Designing a nanobody against a nuclear transport factor 2 family protein

The surface this nanobody covers is a mostly nonpolar stretch of helices, bordered by loops and beta strand, on a nuclear transport factor 2 family protein from a Chloroflexota bacterium. Nothing here is measured in a lab: every structure and every outcome is a computer prediction.

Target sequence: MTATTALLEAADQFAQDLISNNIAGLMPVFTPVGIGQAMALQAQPDSAEGSESFEIEDQGDNLLHITFRGPESAGGDGTIFTQWVEVEGLWKVDAIGRVE

Starting nanobody: QVQLQESGGGLVQAGGSLRLSCAASGSTSNIYLTGWYRQAPGKQRELVAAINSDGFTLYANSVKGRFTISRDNAANTVYLQMNSLKPEDTAVYYCNVQVAVSDIESPEYWGQGTQVTVSS

The two are predicted to dock like this:
Amino acid sequence: MTATTALLEAADQFAQDLISNNIAGLMPVFTPVGIGQAMALQAQPDSAEGSESFEIEDQGDNLLHITFRGPESAGGDGTIFTQWVEVEGLWKVDAIGRVE
Amino acid sequence: QVQLQESGGGLVQAGGSLRLSCAASGSTSNIYLTGWYRQAPGKQRELVAAINSDGFTLYANSVKGRFTISRDNAANTVYLQMNSLKPEDTAVYYCNVQVAVSDIESPEYWGQGTQVTVSS
């Protein structure tokens, strides 16, 4: 299934919030499973915060890869996966992790 | 199904400390995320800190290094230790919990709030 415009807009905002470390905007986006994975991921030293740009790649079935591009001083580039579900008309992240 | 009672707010001079408590009662076994939010007059409510069932924590940038969230599972209570308080920390502080009903559905419950006032 190809991602809808609404899903892509939600993922775009999510990636911007990761870059800016907008925790208030990030918290409501996760399901119970997703927030556990996100908090574990954020405990690692490499984060999207401070990246210069990002690209979203639709993997089908509401799985999106987000590649962050940053200055070499901020750790360079990195890719995460995000699995999305729609809950009561709102798109939420149900799984998140690194793509290695 | 979950009732939250905040306590520990009050008036304190800048540089001082307060410890907030959020005691949960009712159907508490499936609480997977507890957070402290605050709302100052004329501002939107904002997240201050959160702790999940695995003990991972998150903090707003404005409070990192000054506030610590912790949990006492035996007491069903979550604490917010607030050190080095500033006048801009003045707000009503709310406790929030999210309860896992399913892998994707998580109703939330709010406390009534406790006032924190930091004088200069």
């Amino acid at each position: 299934m190809t991602a809808t415009t609404a899903l892509l807009e939600a993922a775009d905002q999510f990636a911007q919030d990761l870059i800016s470390n907008n925790i208030a905007g990030l918290m409501p986006v996760f399901t119970p499973v997703g927030i556990g994975q996100a908090m574990a991921l954020q405990a690692q030293p490499d984060s999207a915060e401070g990246s210069e740009s990002f690209e979203i790649e639709d993997q089908g079935d509401n799985l999106l890869h987000i590649t962050f591009r940053g200055p070499e001083s901020a750790g360079g580039d990195g890719t995460i996966f995000t699995q999305w579900v729609e809950v009561e008309g709102l798109w939420k992240v149900d799984a998140i992790g690194r793509v290695e | 199904q979950v009732q939250l009672q905040e306590s520990g707010g009050g008036l304190v001079q800048a540089g001082g400390s307060l410890r907030l408590s959020c005691a949960a009662s009712g159907s508490t076994s499936n609480i997977y995320l507890t957070g402290w939010y605050r709302q100052a007059p004329g501002k939107q409510r904002e997240l201050v800190a959160a702790i999940n069932s695995d003990g991972f924590t998150l903090y707003a940038n404005s409070v990192k290094g000054r506030f610590t969230i912790s949990r006492d599972n035996a007491a069903n209570t979550v604490y917010l230790q607030m050190n080095s308080l500033k006048p801009e920390d003045t707000a009503v502080y709310y406790c929030n919990v999210q309860v896992a009903v399913s892998d994707i559905e998580s109703p939330e419950y709010w406390g009534q709030g406790t006032q924190v006032t930091v004088s200069s």

Numbering runs sequentially along each chain and follows no antibody scheme. Each step edits the best design so far, initially the starting nanobody, and is compared with it.

Q: The first step is Tyr32Phe/Thr57Leu. The binder's Tyr32, in CDR1, rests on target Pro32 and Ile35, while its Thr57, in CDR2, grazes target Met39. What does making both less polar do?

A: The pair is predicted to improve binding and is carried forward. Both new residues keep the old contacts. The binder's Gln98 gains a hydrogen bond to the backbone of target Met27, although its Leu58 loosens from target Met39 and its Asn61 loses a hydrogen bond to target Asn21. Phenylalanine may suit this nonpolar spot, but the credit could belong to either edit.

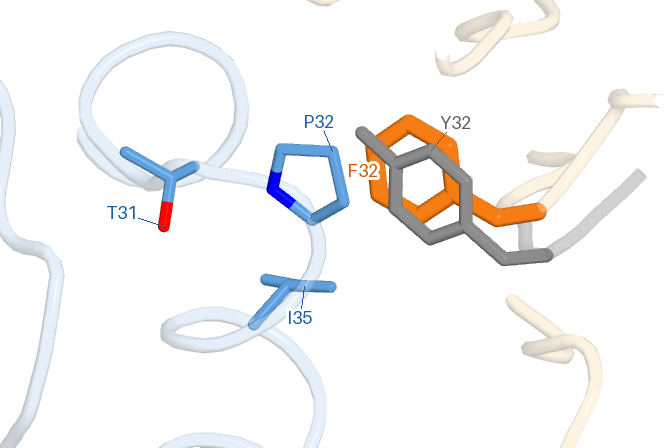
Tyr32Phe beside target Thr31, Pro32 and Ile35, with the old side chain gray, the new one orange and target residues blue. These views use one predicted model apiece and draw its polar contacts as dashes; some don't hold up in repeat predictions, and the text doesn't count them.

Q: Gln98Leu replaces the CDR3 glutamine that bonds to the backbone of target Met27. How does a hydrocarbon of similar size fare?

A: It underperforms in silico and is dropped. The binder has no reliable placement on the target. Leucine's side chain cannot form hydrogen bonds, so the missing backbone link is a likely cause.

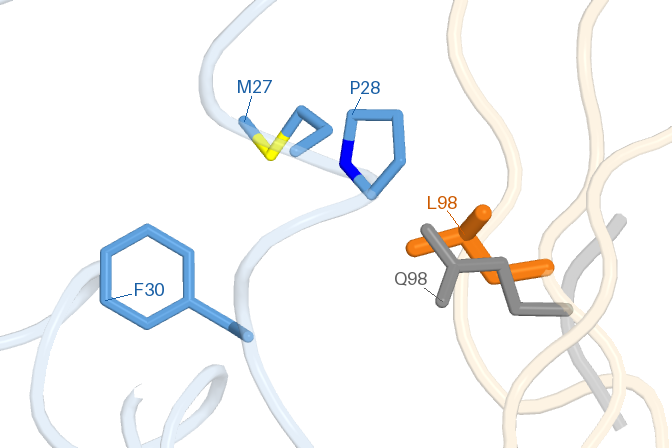
Gln98Leu near target Met27, Pro28 and Phe30.

Q: Leu57Arg/Ser106Arg puts arginines where CDR2 skims target Met39 and CDR3 leans on target Pro32. What follows?

A: Predicted binding weakens sharply, and the pair is discarded. The model of the complex is too uncertain to show contacts. Long, charged side chains may sit poorly beside these nonpolar residues, though either edit could be responsible.

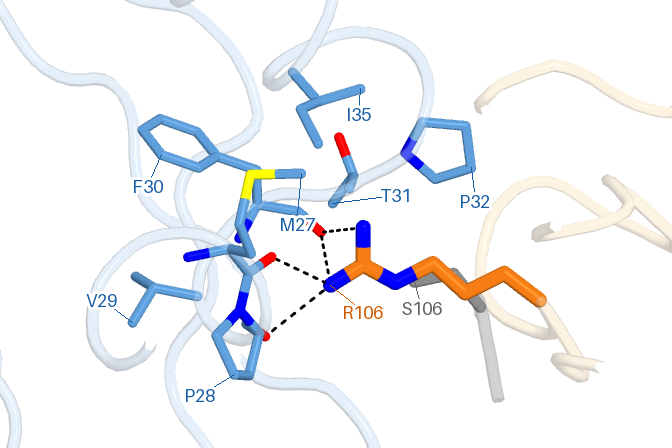
Ser106Arg alongside the target stretch from Met27 to Pro32, plus Ile35.

Q: Phe32Val/Leu58Asn shrinks the ring lying on target Pro32 and Ile35, and turns polar a CDR2 leucine that brushes target Ile23, Met27, Met39 and Gln42. How does the design respond?

A: The edits are predicted to impair binding and are not kept. No dependable binding arrangement emerges. Each removes nonpolar surface facing the helices, which plausibly explains the loss.

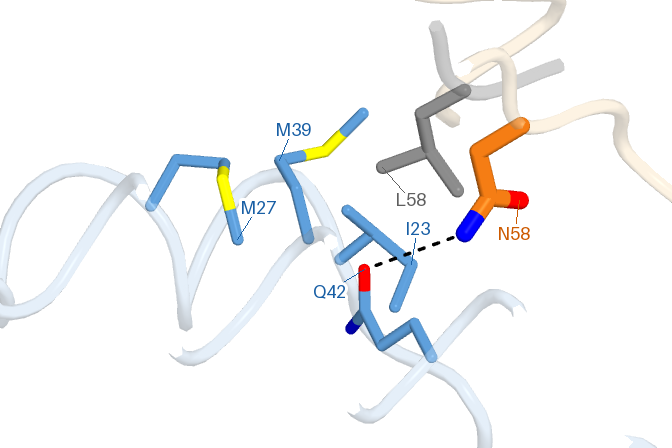
Leu58Asn among target Ile23, Met27, Met39 and Gln42.

Q: The binder's Ala100, in CDR3, sits against target Pro32. What happens with Ala100Pro?

A: This variant underperforms in silico, so alanine stays. Its position on the target is unresolved. Proline restricts the backbone and removes an amide hydrogen, which may disturb the loop here.

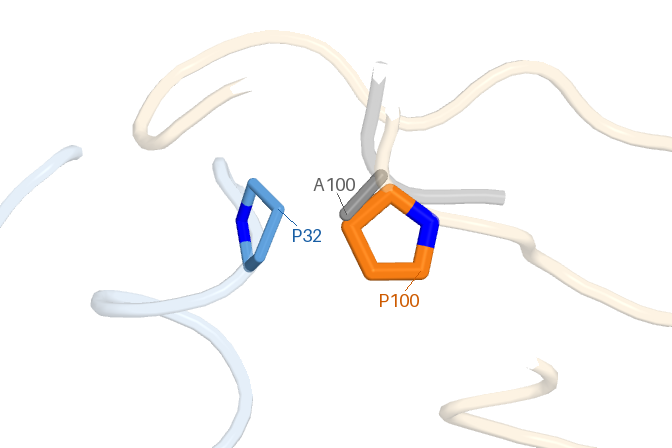
Ala100Pro next to target Pro32.

Q: Leu33Asn/Gln98Ala changes a CDR1 leucine nestled against target Met27, Ile35 and Met39, along with the glutamine bonded to the target's backbone. What is the effect?

A: The pair is predicted to weaken binding and is set aside. Again the complex cannot be modelled with confidence. A polar amide among greasy residues and a lost hydrogen bond are both plausible costs.

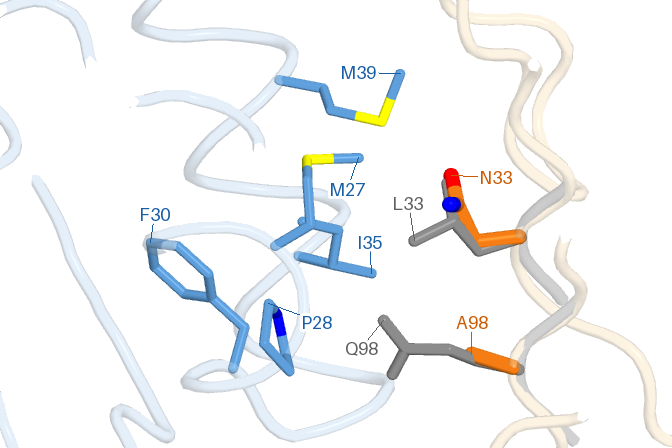
Leu33Asn/Gln98Ala, laid onto the earlier design's pose, with target Met27, Pro28, Phe30, Ile35 and Met39.

Q: In Leu57Val/Leu58Phe, the first leucine only skims target Met39, and the second lightly touches target Ile23, Met27, Met39 and Gln42. How do a smaller residue and a larger one do together?

A: They underperform in silico, and both leucines remain. The binder's Val57 still skims target Met39, its Phe58 presses on target Ile23 and Gln42, and its framework Leu47 settles onto target Met27. Packing appears to increase, so the contacts do not explain the decline.

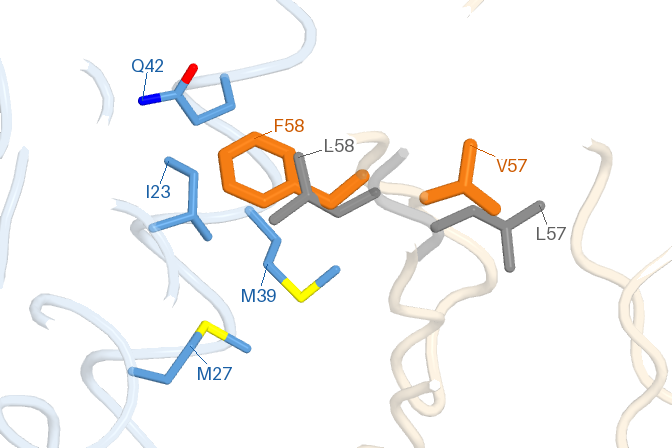
Leu57Val/Leu58Phe with target Ile23, Met27, Met39 and Gln42.

Q: Leu33Val/Leu58Ile places beta-branched side chains at two sites facing target Met27 and Met39, where the binder's Leu33 packs firmly and its Leu58 loosely. What changes?

A: Predicted binding is about the same, and the best design so far stands. The binder's Val33 holds only target Ile35, while its Ile58 packs against target Met27, Met39 and Gln42. One position may make up for what the other gives away.

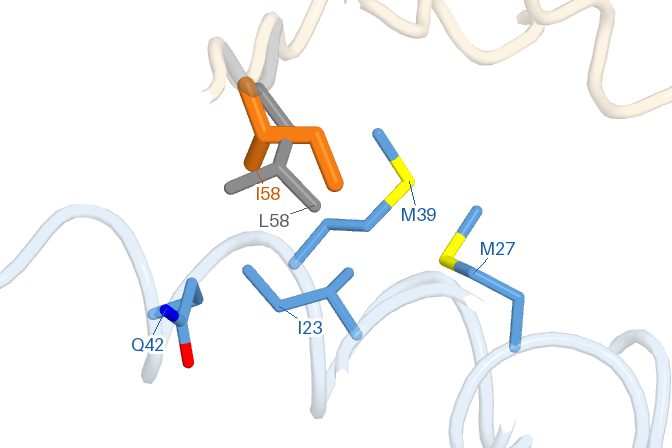
Leu58Ile amid target Ile23, Met27, Met39 and Gln42.

Q: The binder's Phe56, in CDR2, covers target Met39 and Ala40. What does Phe56Ile bring?

A: It is predicted to strengthen binding and joins the best design so far. The isoleucine keeps target Met39 but gives up Ala40, and the binder's Glu105 now lies against target Val87. Removing the bulky ring may let the nanobody seat more comfortably.

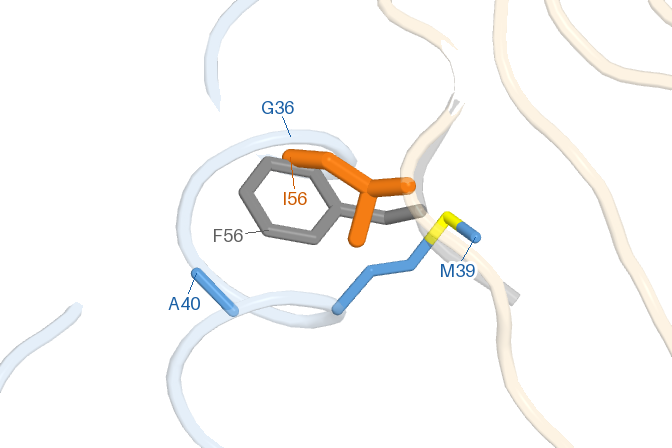
Phe56Ile beside target Gly36, Met39 and Ala40.

Q: Asn52Pro/Asp103Gln alters a CDR2 asparagine resting on target Met39 and a CDR3 aspartate at the fringe of target Thr31, Pro32 and Val33. How does it turn out?

A: The variant underperforms badly in silico and is abandoned. No trustworthy pose is found. Proline might distort CDR2, but its effect cannot be separated from the glutamine's.

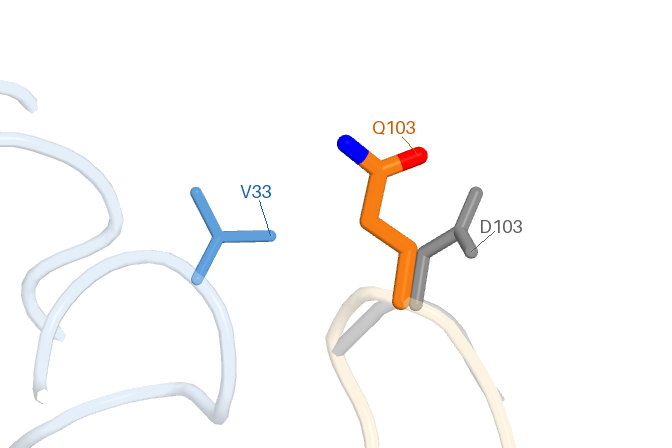
Asp103Gln near target Val33.

Q: Asn52Lys/Glu105Met lengthens that same asparagine on target Met39 and replaces a CDR3 glutamate that touches target Val87 close to the like-charged Glu88. What is the result?

A: Binding is predicted to weaken, so neither edit is kept. The binder's Lys52 reaches target Gly36 and Met39, and its Met105 lies on target Val87 and Glu88. The charge repulsion is gone, but a lysine against the nonpolar helix may cost more than that saves.

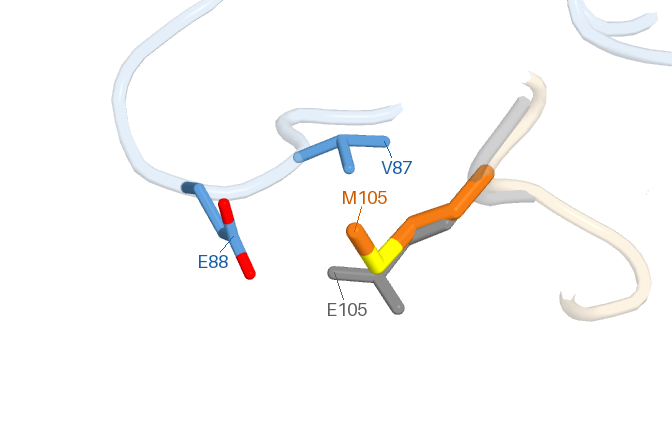
Glu105Met with target Val87 and Glu88.

Q: Asp103Tyr puts an aromatic ring where the binder makes only glancing contact with target Thr31, Pro32 and Val33. What does this do?

A: The edit is predicted to impair binding and is left behind. Tyrosine packs against target Val33 and forms a hydrogen bond to target Asp94, while the binder's Ser106 leaves target Pro32. The new contacts may pull CDR3 out of a more favorable position.

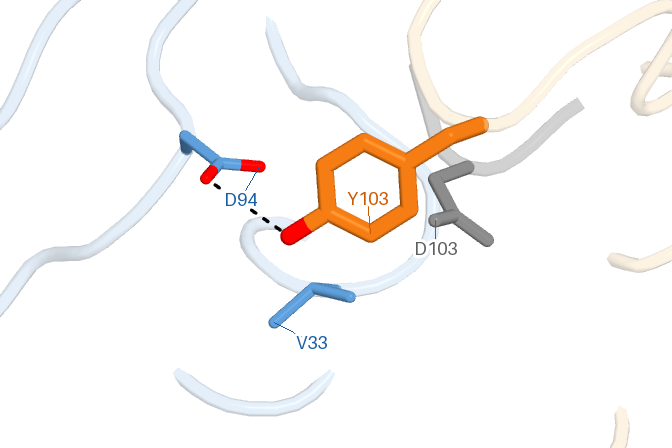
Asp103Tyr with target Val33 and Asp94.

Q: Ile104Ser/Glu105Pro changes neighbors in CDR3: an isoleucine on target Thr31 and Val87, and the glutamate by target Val87 and Glu88. How does this pair compare?

A: It outperforms the best design so far by a wide margin in silico and takes its place. The binder's Pro105 lies across target Val87, Glu88 and Leu90, while its Ser104 hardly touches the target. Its Ile56 gains target Gly36, and its Ser106 loses target Pro32. Proline removes a repulsive charge and may stiffen the loop in a fitting shape, though serine could share the credit.

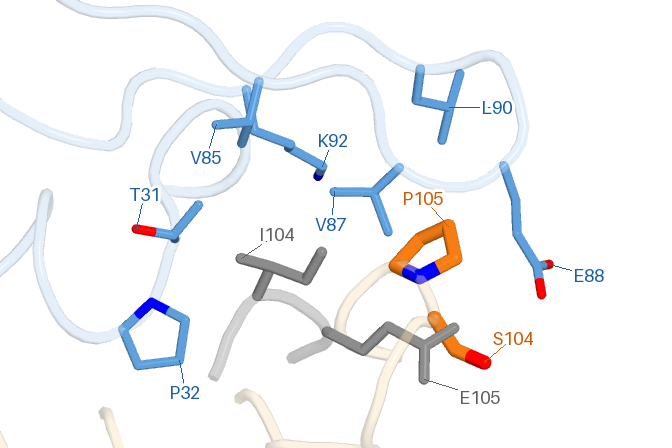
Ile104Ser/Glu105Pro with target residues including Thr31, Val87, Glu88 and Leu90.

Q: The binder's Asp103 and Ser104 now only brush target Val87 and Glu88. What comes of Asp103Val/Ser104Trp?

A: Predicted binding falls steeply, and the pair is rejected. Valine scarcely reaches target Glu88 and tryptophan leans on it, while the binder's Pro105 slips off target Val87. The large ring may pry the loop away from the strand.

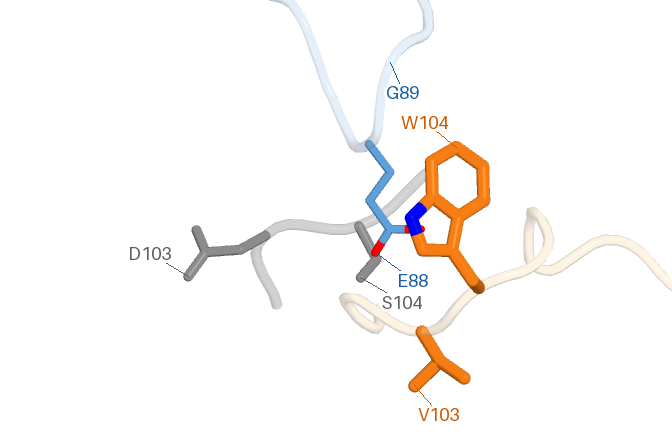
Asp103Val/Ser104Trp near target Glu88 and Gly89, with the old binder laid onto the new pose.

Q: Ile56Ser puts a small polar residue where CDR2 meets target Gly36 and Met39. How does it fare?

A: It performs about equally in silico, and isoleucine is retained. Serine still contacts target Met39. The binder's Ser104 gains a hydrogen bond to target Glu88, while its Leu58 loses hold of target Met39. Since serine matches isoleucine, which outperforms phenylalanine, modest size may matter more here than greasiness.

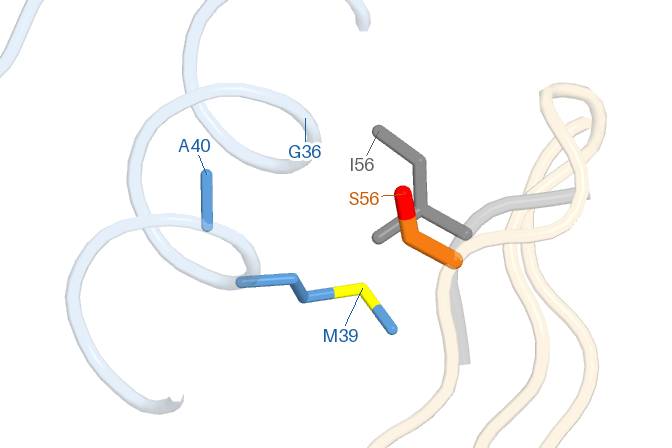
Ile56Ser beside target Gly36, Met39 and Ala40.

Q: Leu33Tyr/Ser104Asn enlarges both the leucine on target Met27, Ile35 and Met39 and the serine skirting target Val87 and Glu88. What happens?

A: The pair is predicted to impair binding severely and is not adopted. Tyrosine keeps the leucine's partners, and asparagine meets target Val87. However, the binder's Leu47 and Leu58 lose target Met27, and its Pro105 loses target Val87. Either larger residue may be pushing its neighbors off the surface.

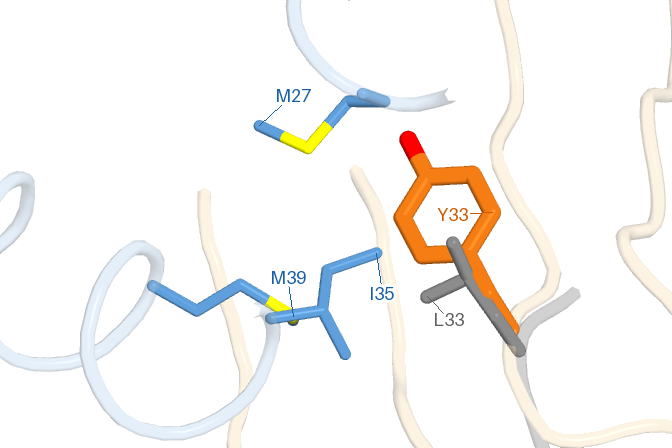
Leu33Tyr against target Met27, Ile35 and Met39.

Q: Gln98Trp/Pro105Leu swaps the glutamine bonded to target Met27 and the proline on target Val87, Glu88 and Leu90 for larger nonpolar residues. How does the design respond?

A: It falls far behind in silico and is dropped. Tryptophan rests on target Met27 and Pro28 without the hydrogen bond, and leucine finds no lasting contact. The binder's Ile56 also loses target Gly36, and its Leu58 loses target Met27. Nonpolar bulk seems a poor substitute for these specific fits.

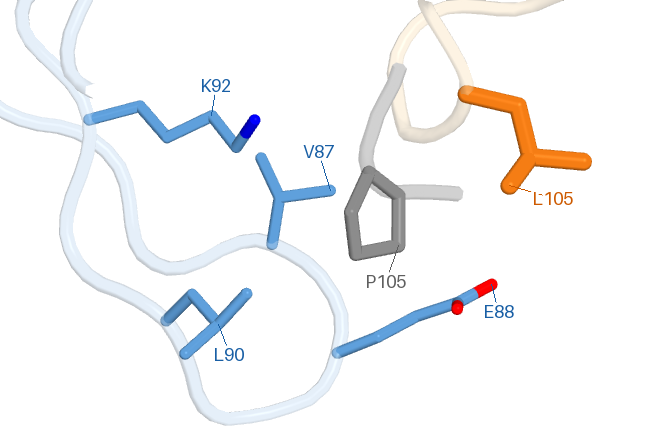
Pro105Leu near target Val87, Glu88, Leu90 and Lys92.

Q: Leu58Asn/Pro105Phe changes the leucine now packed on target Met27, Met39 and Gln42, and the proline on target Val87, Glu88 and Leu90. What is the outcome?

A: A large loss of binding is predicted, so neither edit survives. The binder's placement becomes uncertain. Disturbing the helix and strand contacts together may leave too little to hold it.

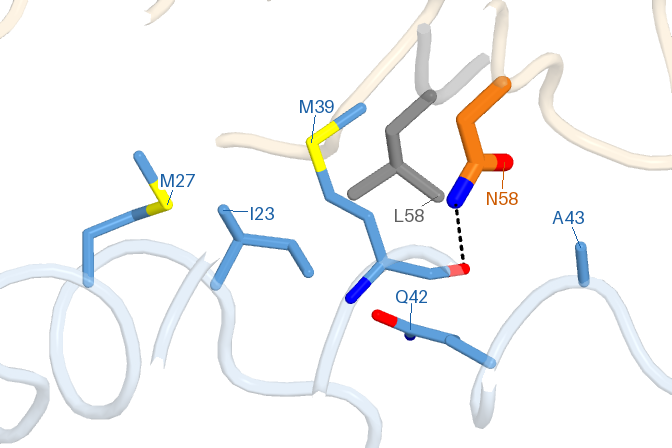
Leu58Asn among target Ile23, Met27, Met39, Gln42 and Ala43.

The best design overall carries Tyr32Phe/Phe56Ile/Thr57Leu/Ile104Ser/Glu105Pro. It far outperforms the starting nanobody in silico, and its interface is modelled with confidence.

Final nanobody: QVQLQESGGGLVQAGGSLRLSCAASGSTSNIFLTGWYRQAPGKQRELVAAINSDGILLYANSVKGRFTISRDNAANTVYLQMNSLKPEDTAVYYCNVQVAVSDSPSPEYWGQGTQVTVSS

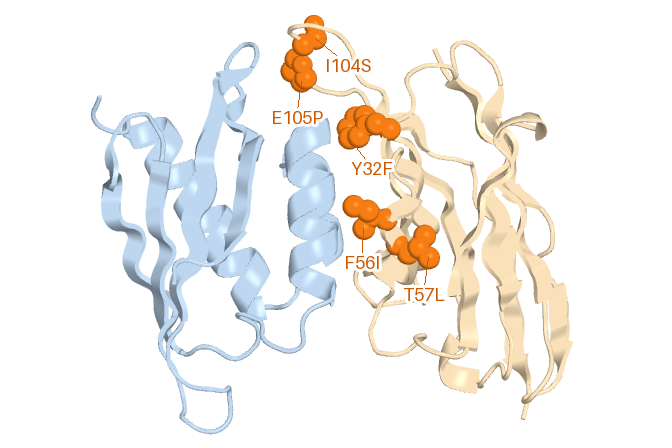
The whole final complex, with the target pale blue, the binder pale orange and side chains that differ from the start as orange spheres.

On the target's helices, the predictions favor well-fitted nonpolar side chains. The binder's Phe32 covers target Pro32 and Ile35, while its Leu33 and Leu58 gather around target Met27 and Met39; valine at 33 with isoleucine at 58 does about as well. The binder's framework Tyr37 and Leu47, never varied, cover target Ala24, Ile23 and Met27. Facing target Met39, the predictions favor asparagine at binder position 52 and something smaller than phenylalanine at 56.

In CDR3, they favor Gln98 for its hydrogen bond to the backbone of target Met27, alanine over proline at 100, and Asp103 left alone. A small Ser104 with Pro105, which fits against target Val87, Glu88 and Leu90, gives the largest predicted gain.

The predictions disfavor variants with asparagine or aromatic rings at binder positions 33 and 58, positive charges facing the nonpolar patch, larger residues in place of Ser104 or Pro105, or the loss of Gln98. Most of these come from paired edits, so individual blame is uncertain. Extra contacts alone are a poor guide, since an enlarged side chain often gains its own while its neighbors lose theirs.